# Nanobody variants against janus-B

The target is sex-regulated protein janus-B from Drosophila melanogaster.

Target sequence: MKMFKSLRLLPHIVSPFQKCYSTDLISLVGVPRVKITKGQNRYLLVNIHTHGFTKYGRVIVRGADVDNHLAVFDSILEELEPEGICAKILGGGRILNEAENKKIKIYGTSRTFGGADHTRTRNILQAWTTYKDFKITVKQ

Starting nanobody, numbered sequentially rather than by an antibody scheme: QLQLVESGGGLVQAGGSMRLSCAASGSSSDYFSGWHRQAPGKQRELVAAIYSRSPAYDDSVKGRFTISRDNTKNTVYLQMNSLKVEDTAVYYCARADVTPGYRRYWGQGTQVTVSS

Computed backbone of the complex, before any changes:
Amino acid sequence: MKMFKSLRLLPHIVSPFQKCYSTDLISLVGVPRVKITKGQNRYLLVNIHTHGFTKYGRVIVRGADVDNHLAVFDSILEELEPEGICAKILGGGRILNEAENKKIKIYGTSRTFGGADHTRTRNILQAWTTYKDFKITVKQ
Amino acid sequence: QLQLVESGGGLVQAGGSMRLSCAASGSSSDYFSGWHRQAPGKQRELVAAIYSRSPAYDDSVKGRFTISRDNTKNTVYLQMNSLKVEDTAVYYCARADVTPGYRRYWGQGTQVTVSS
């Protein structure tokens, strides 16, 4: 019994490969749930998680005015890698954000990553303070 | 540990062609691959990327650059045609394995210099 407690108390041996893991849940909570731009977006719906532990992740929305969904994915990795946070893509599409008119339209798919559940994306946007009073529509 | 080795850079005259290669030492069938470049005094930018069979390109290189993938050699290529002086940069390959995660790995870079 004492031997197992002694092994439990040994300090962690940290290697370069373990730097990919998030150190705690606080890192995940600190990632904004929504980042999109005004106007036309290609977007991805993304599960962010501690590396290898997708069950305990958060779902985020990321969009940008770019020519392809791979560019959106690359920017997500650039945002998350310094924090040691991993991402799993749940699909993509398009968001038209007519901010002046308080309207958002969610539609389309990603050729590379497939179609996202746009209803889930709408619910995330509708809960976000910036868009809580927007008319948000989904086109399948 | 996964290692990425770029090759194929060097000096070329404007209008010329060059092919970059990025060989990976590990094995994986499901990964994102990309080529980035960084010109002096500028931020690193994505130039071309491929996931599965779907390539994508920055507008500045569309029609001139082609990204391709040879799974038997675990190698990704960037074919660069009609090179311009503004294509001068250090070119880096990147790879993100989907399993066991989306950790991104970088090569050390290869210099491409396009002279007028």

Every structure and every judgement of binding below comes from computation, not measurement.

## 1. F32W+G101I

Introducing F32W+G101I greatly improves the starting nanobody's predicted grip on the target. In CDR1, Trp32 keeps the contact with target Phe73 and exchanges Leu70 for Asp74. In CDR3, Gly101 only grazes target His51, whereas Ile101 lies against Phe73, Leu77, Ala87 and Ile89 and forms a backbone-to-backbone hydrogen bond with Ala87. The pose shifts, bringing binder Tyr102 to target Gly84 and binder Arg103 to target Glu81. Neither mutation can be credited alone, and both enter the working design.

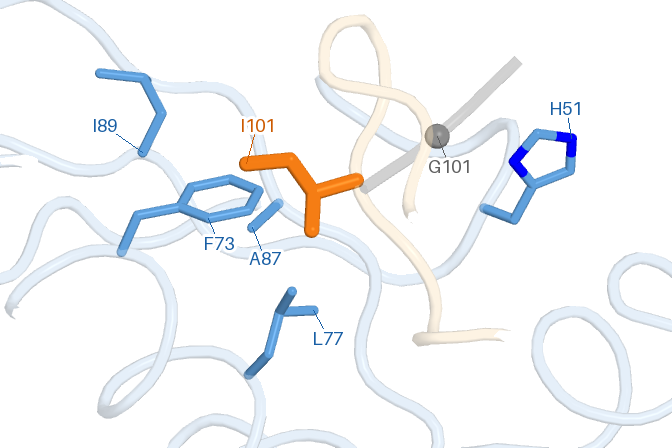
G101I beside target His51, Phe73, Leu77, Ala87 and Ile89, with the old residue gray, the new orange and the target's residues blue. The close-ups each come from a single predicted structure, whose polar contacts are dashed; a bond that most other predictions lack is treated as absent in the text.

## 2. W32I+P55V+V98W

With W32I+P55V+V98W in place, the target is predicted to be engaged far less well. Ile32 still meets target Phe73 but loses Asp74. Two marginal positions gain contacts: the Val55 backbone in CDR2 bonds to target Asn68, and Trp98 in CDR3 reaches target Ile89 and Phe113. However, the pose shifts and binder Tyr51 leaves Phe113, suggesting that new contacts displace more useful ones. The working design stands.

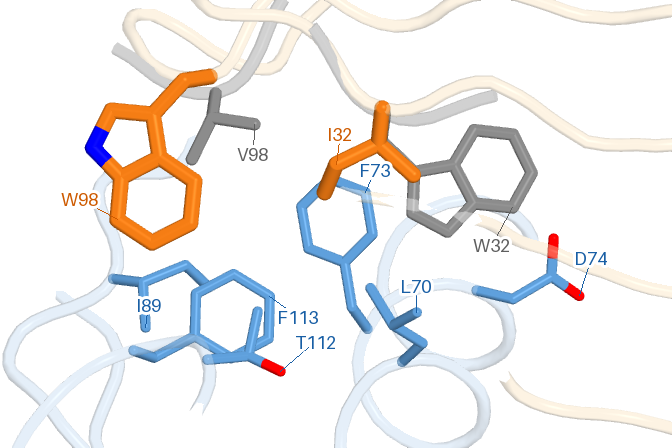
W32I and V98W with target Leu70, Phe73, Asp74, Ile89 and Phe113.

## 3. A56Y+R104W

Compared with the working design, the variant carrying A56Y+R104W shows a large loss of predicted affinity. Beforehand, Ala56 in CDR2 rests on target Asn68 and Leu70, while Arg104 in CDR3 forms salt bridges with target Asp74, Glu78 and Glu81. The variant cannot be placed reliably and is dropped. Removing the positive charge facing this acidic helix is a plausible cause, as is crowding at position 56.

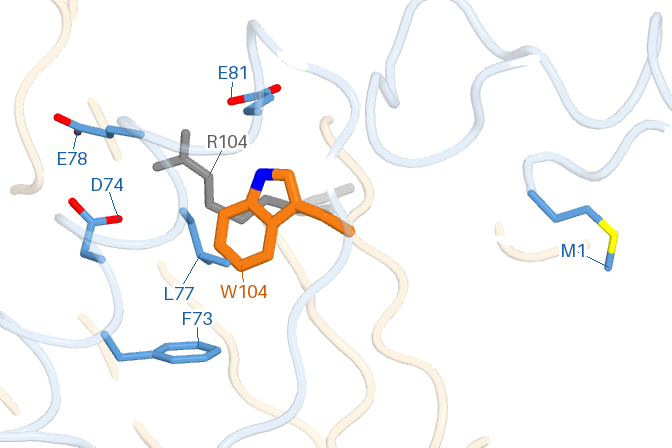
R104W with target Asp74, Leu77, Glu78 and Glu81.

## 4. W32Y+Y102S

W32Y+Y102S makes predicted binding weaker. Tyr32 remains on the target helix and hydrogen bonds to Asp74, although binder His36 loses its own bond to that residue as the pose shifts. Tyr102 covers target Lys19, Cys20, Gly84 and Cys86, whereas the small Ser102 hardly reaches the surface. The missing ring may explain the loss, and neither mutation is kept.

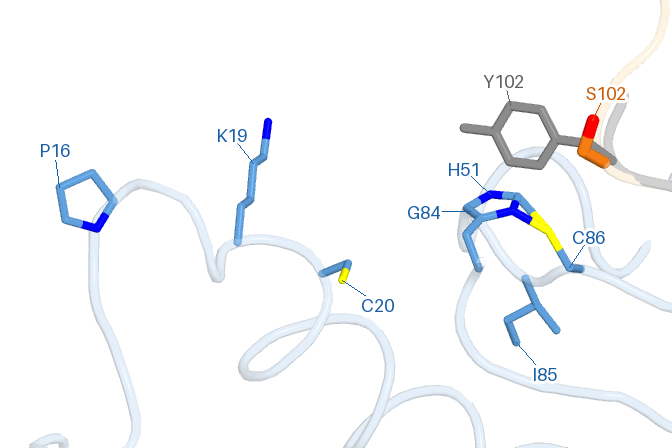
Y102S with target Lys19, Cys20, His51, Gly84 and Cys86.

## 5. I101G+Y102S

Upon I101G+Y102S, the complex is expected to form less readily. Position 101 gives up its hydrophobic contacts and its backbone bond to target Ala87, and position 102 again loses its packing. The nanobody adopts a different pose, with both residues merely skimming the region around target Pro82. This stretch of CDR3 therefore seems to help orient the binder, and the working design keeps it unchanged.

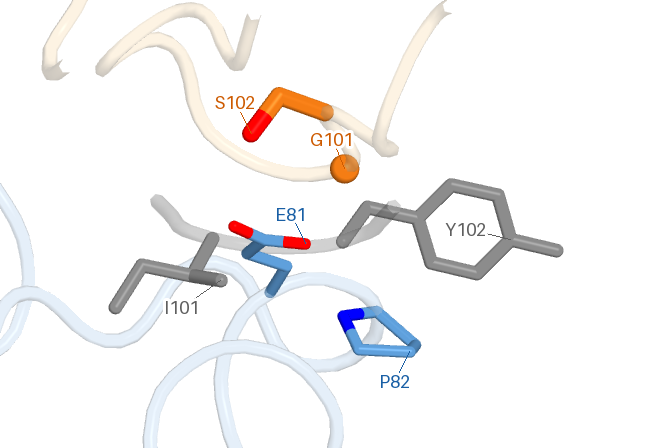
I101G and Y102S near target Glu81 and Pro82, with the old binder laid onto the new pose.

## 6. W32M+A96I+Y105D

For predicted binding, W32M+A96I+Y105D is strongly detrimental. In the working design, Trp32 and CDR3 residue Ala96 both touch target Phe73, while Tyr105 has no stable partner. No dependable pose emerges, so the new contacts are unknown. Losing a ring and adding a branched side chain may spoil the fit around Phe73. The variant is set aside.

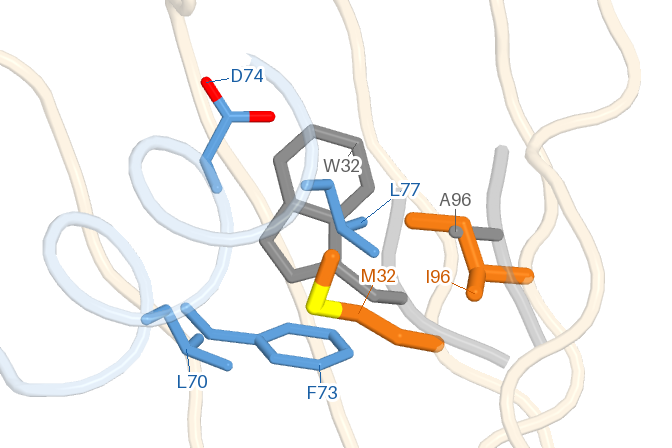
W32M and A96I with target Leu70, Phe73, Asp74 and Leu77.

## 7. Y51V+A96M

Grafting Y51V+A96M onto the working design greatly loosens its predicted grip. Tyr51 in CDR2 normally lies against target Thr112 and Phe113, and Ala96 against target Phe73. Valine may be too short for the first site, or methionine too long for the second, but the modelled placement is too uncertain to tell. Neither is retained.

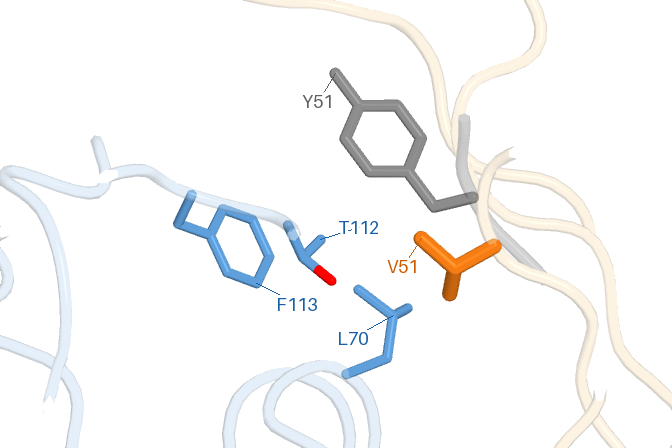
Y51V with target Leu70, Thr112 and Phe113.

## 8. P100T+I101G

With P100T+I101G in place, the target is predicted to be engaged better than by the working design. Thr100, like the proline it replaces, makes little contact. Gly101 sheds the isoleucine's packing but preserves the backbone bond to target Ala87, which needs no side chain. Elsewhere, binder Trp32 gains packing and a hydrogen bond at target Leu70, and binder Tyr102 reaches target His51. A more flexible CDR3 may let these rings settle. Both mutations are carried forward.

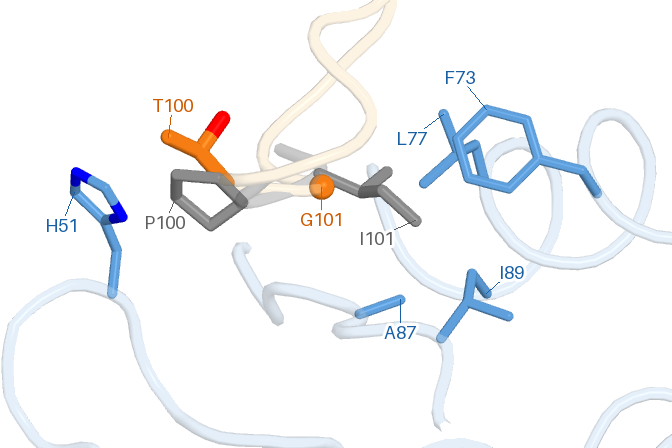
P100T and I101G with target His51, Phe73, Leu77, Ala87 and Ile89.

## 9. W32L+A49M+Y102I

Relative to the working design, W32L+A49M+Y102I brings a large loss of computed affinity. Leu32 loses contact with target Asp74 and cannot hydrogen bond to the Leu70 backbone as tryptophan does. Ile102 only brushes target Cys86, where tyrosine covers both it and His51. In CDR2, Met49 extends beyond target Leu70 to Ala71 and Asp74, while binder His36 loses its bond to Asp74. The added contacts apparently cannot compensate, and the variant is discarded.

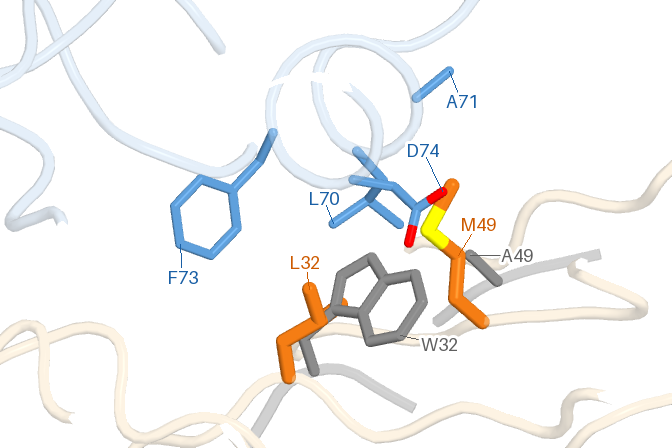
W32L and A49M with target Leu70, Ala71, Phe73 and Asp74.

## 10. A56L+Y102N+R103H

A56L+Y102N+R103H makes modelled binding much weaker. It alters Ala56, which sits on target Asn68 and Leu70, Tyr102, on target His51 and Cys86, and Arg103, on target Glu81. Without a trustworthy pose the cause remains open, although earlier losses also involve enlarging residue 56 or removing the ring at 102. The working design is unchanged.

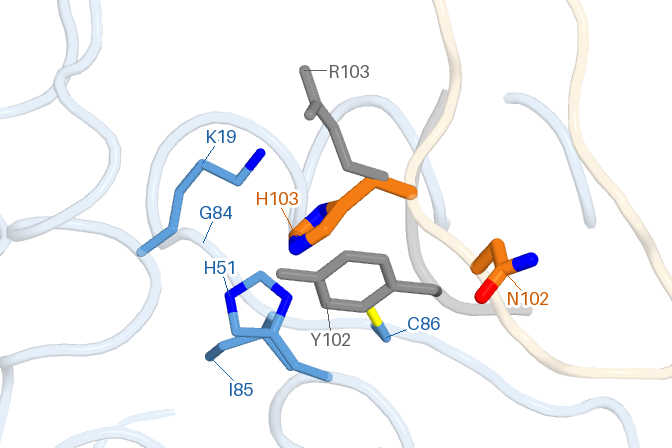
Y102N and R103H near target His51, Gly84 and Cys86, with the old binder laid onto the new pose.

## 11. S54P+R103K

Upon S54P+R103K, the complex is predicted to form less readily. In CDR2, Pro54 meets target Arg111, where serine makes only glancing contacts nearby. Lys103 keeps target Glu81 and adds Pro11. The losses lie elsewhere: binder Trp32 no longer bonds to target Leu70, and binder Val98 and Tyr102 leave target Phe113 and His51, respectively. These indirect changes may outweigh the gains, and the pair is not adopted.

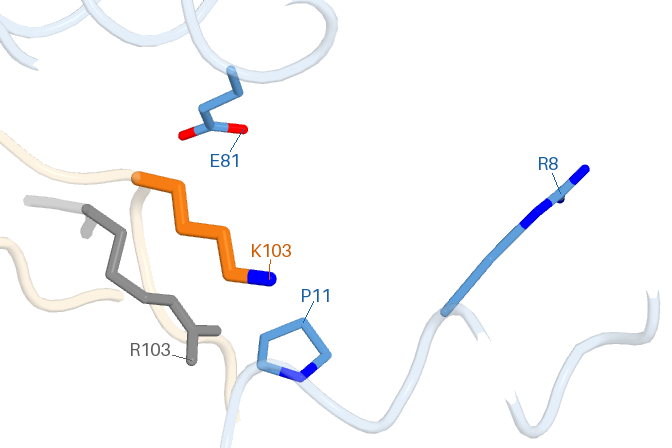
R103K with target Arg8, Pro11 and Glu81.

## 12. W32Y+R53G+S54P

As far as predicted binding goes, W32Y+R53G+S54P is beneficial. Tyr32 retains packing against target Leu70, Phe73 and Asp74, trading the hydrogen bond to Leu70 for one to Asp74. Position 53 makes little contact before or after, but the surrounding backbone gains hydrogen bonds, from Ser52 to target Thr112 and from Pro54 and Pro55 to target Asn68. Pro54 also rests on target Arg111.

W32Y and S54P each appear in an earlier losing variant, so context seems to matter. Glycine may allow the turn that the adjacent prolines require. All three mutations join the working design.

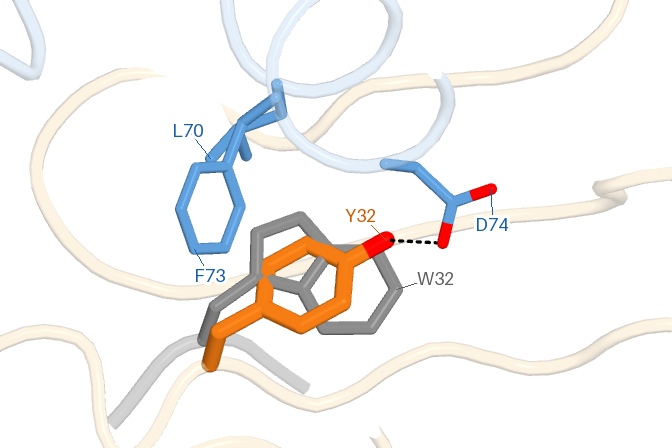
W32Y with target Leu70, Phe73 and Asp74.

## 13. T100V+G101I+Y102E

Adding T100V+G101I+Y102E loosens the working design's predicted grip. Position 100 stays peripheral, and Ile101 regains its hydrophobic contacts around target Phe73 and Ile89. Glu102 keeps target His51 and Cys86 but loses Gly84, while binder Val98 leaves target Phe73. A carboxylate may be a poor substitute for the ring, particularly near an acidic helix, although its effect is not isolated. The mutations are not kept.

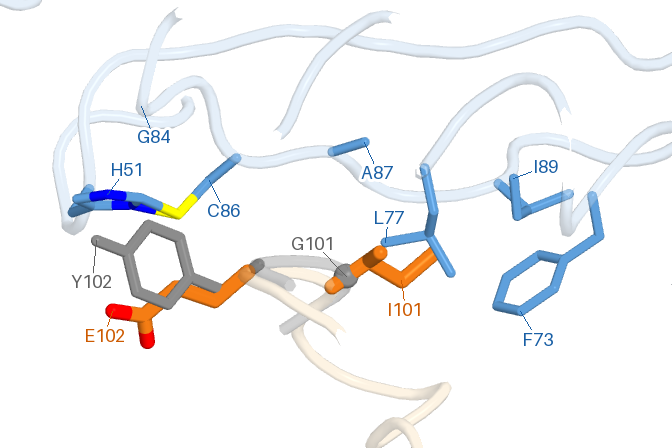
G101I and Y102E with target His51, Phe73, Gly84, Cys86 and Ile89.

## 14. S52T+V98Y+G101I

With S52T+V98Y+G101I in place, predicted engagement is far poorer. Thr52 keeps its backbone bond to target Thr112 and adds a side-chain bond, and Ile101 packs as in the previous variant. Tyr98 exchanges valine's contact with target Phe73 for Ile89 and Phe113, while binder Leu46 and Tyr102 lose target Ala71 and His51, respectively. Bulk in CDR3 may strain the fit, but the contacts do not clearly explain so large a loss. The working design stands.

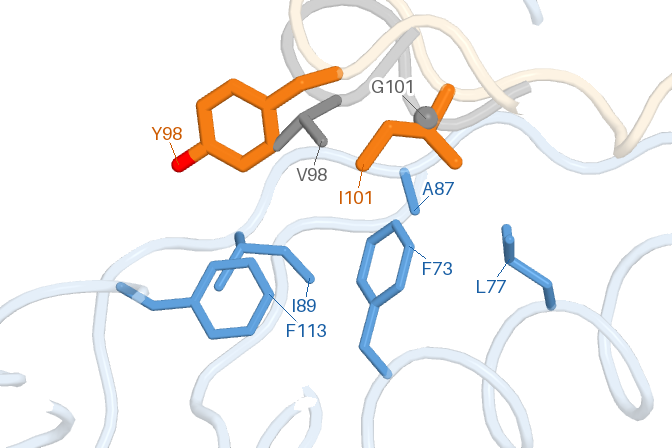
V98Y and G101I with target Phe73, Leu77, Ala87, Ile89 and Phe113.

## What the predictions favor

The best design is variant 12, which differs from the start by F32Y+R53G+S54P+P100T. Its interface is modelled with confidence, and it is predicted to bind far better than the starting nanobody.

Final sequence: QLQLVESGGGLVQAGGSMRLSCAASGSSSDYYSGWHRQAPGKQRELVAAIYSGPPAYDDSVKGRFTISRDNTKNTVYLQMNSLKVEDTAVYYCARADVTTGYRRYWGQGTQVTVSS

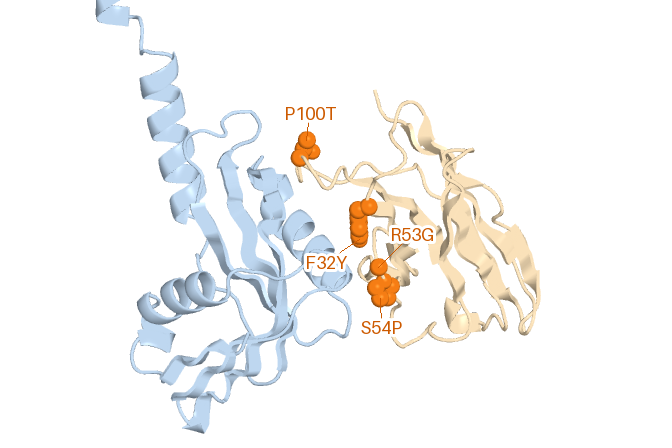
The final complex, with the target pale blue, the binder pale orange and side chains that differ from the start as orange spheres.

Because the mutations come in groups, preferences at single positions are inferences. On the target helix, the predictions favor an aromatic binder residue 32 over Leu70 and Phe73, ideally one that also donates a hydrogen bond. Binder Arg104 complements the acidic Asp74, Glu78 and Glu81 of that helix. The framework contributes too, with His36 bonding to target Asp74, Leu46 packing alongside and Lys62 pairing with target Asp67.

On either side, the predictions favor aromatic rings and backbone hydrogen bonds. Binder Tyr51 covers target Thr112 and Phe113, and binder Tyr102 covers target His51, Gly84 and Cys86. The glycine and proline turn of CDR2 bonds to target Asn68, and the backbone of residue 101 to target Ala87, for which glycine suffices beside Thr100.

The changes to avoid are those seen only in losing variants, chiefly aliphatic side chains at binder position 32, larger ones at 56, 96 or 98, and replacement of Tyr51, Tyr102, Arg103 or Arg104.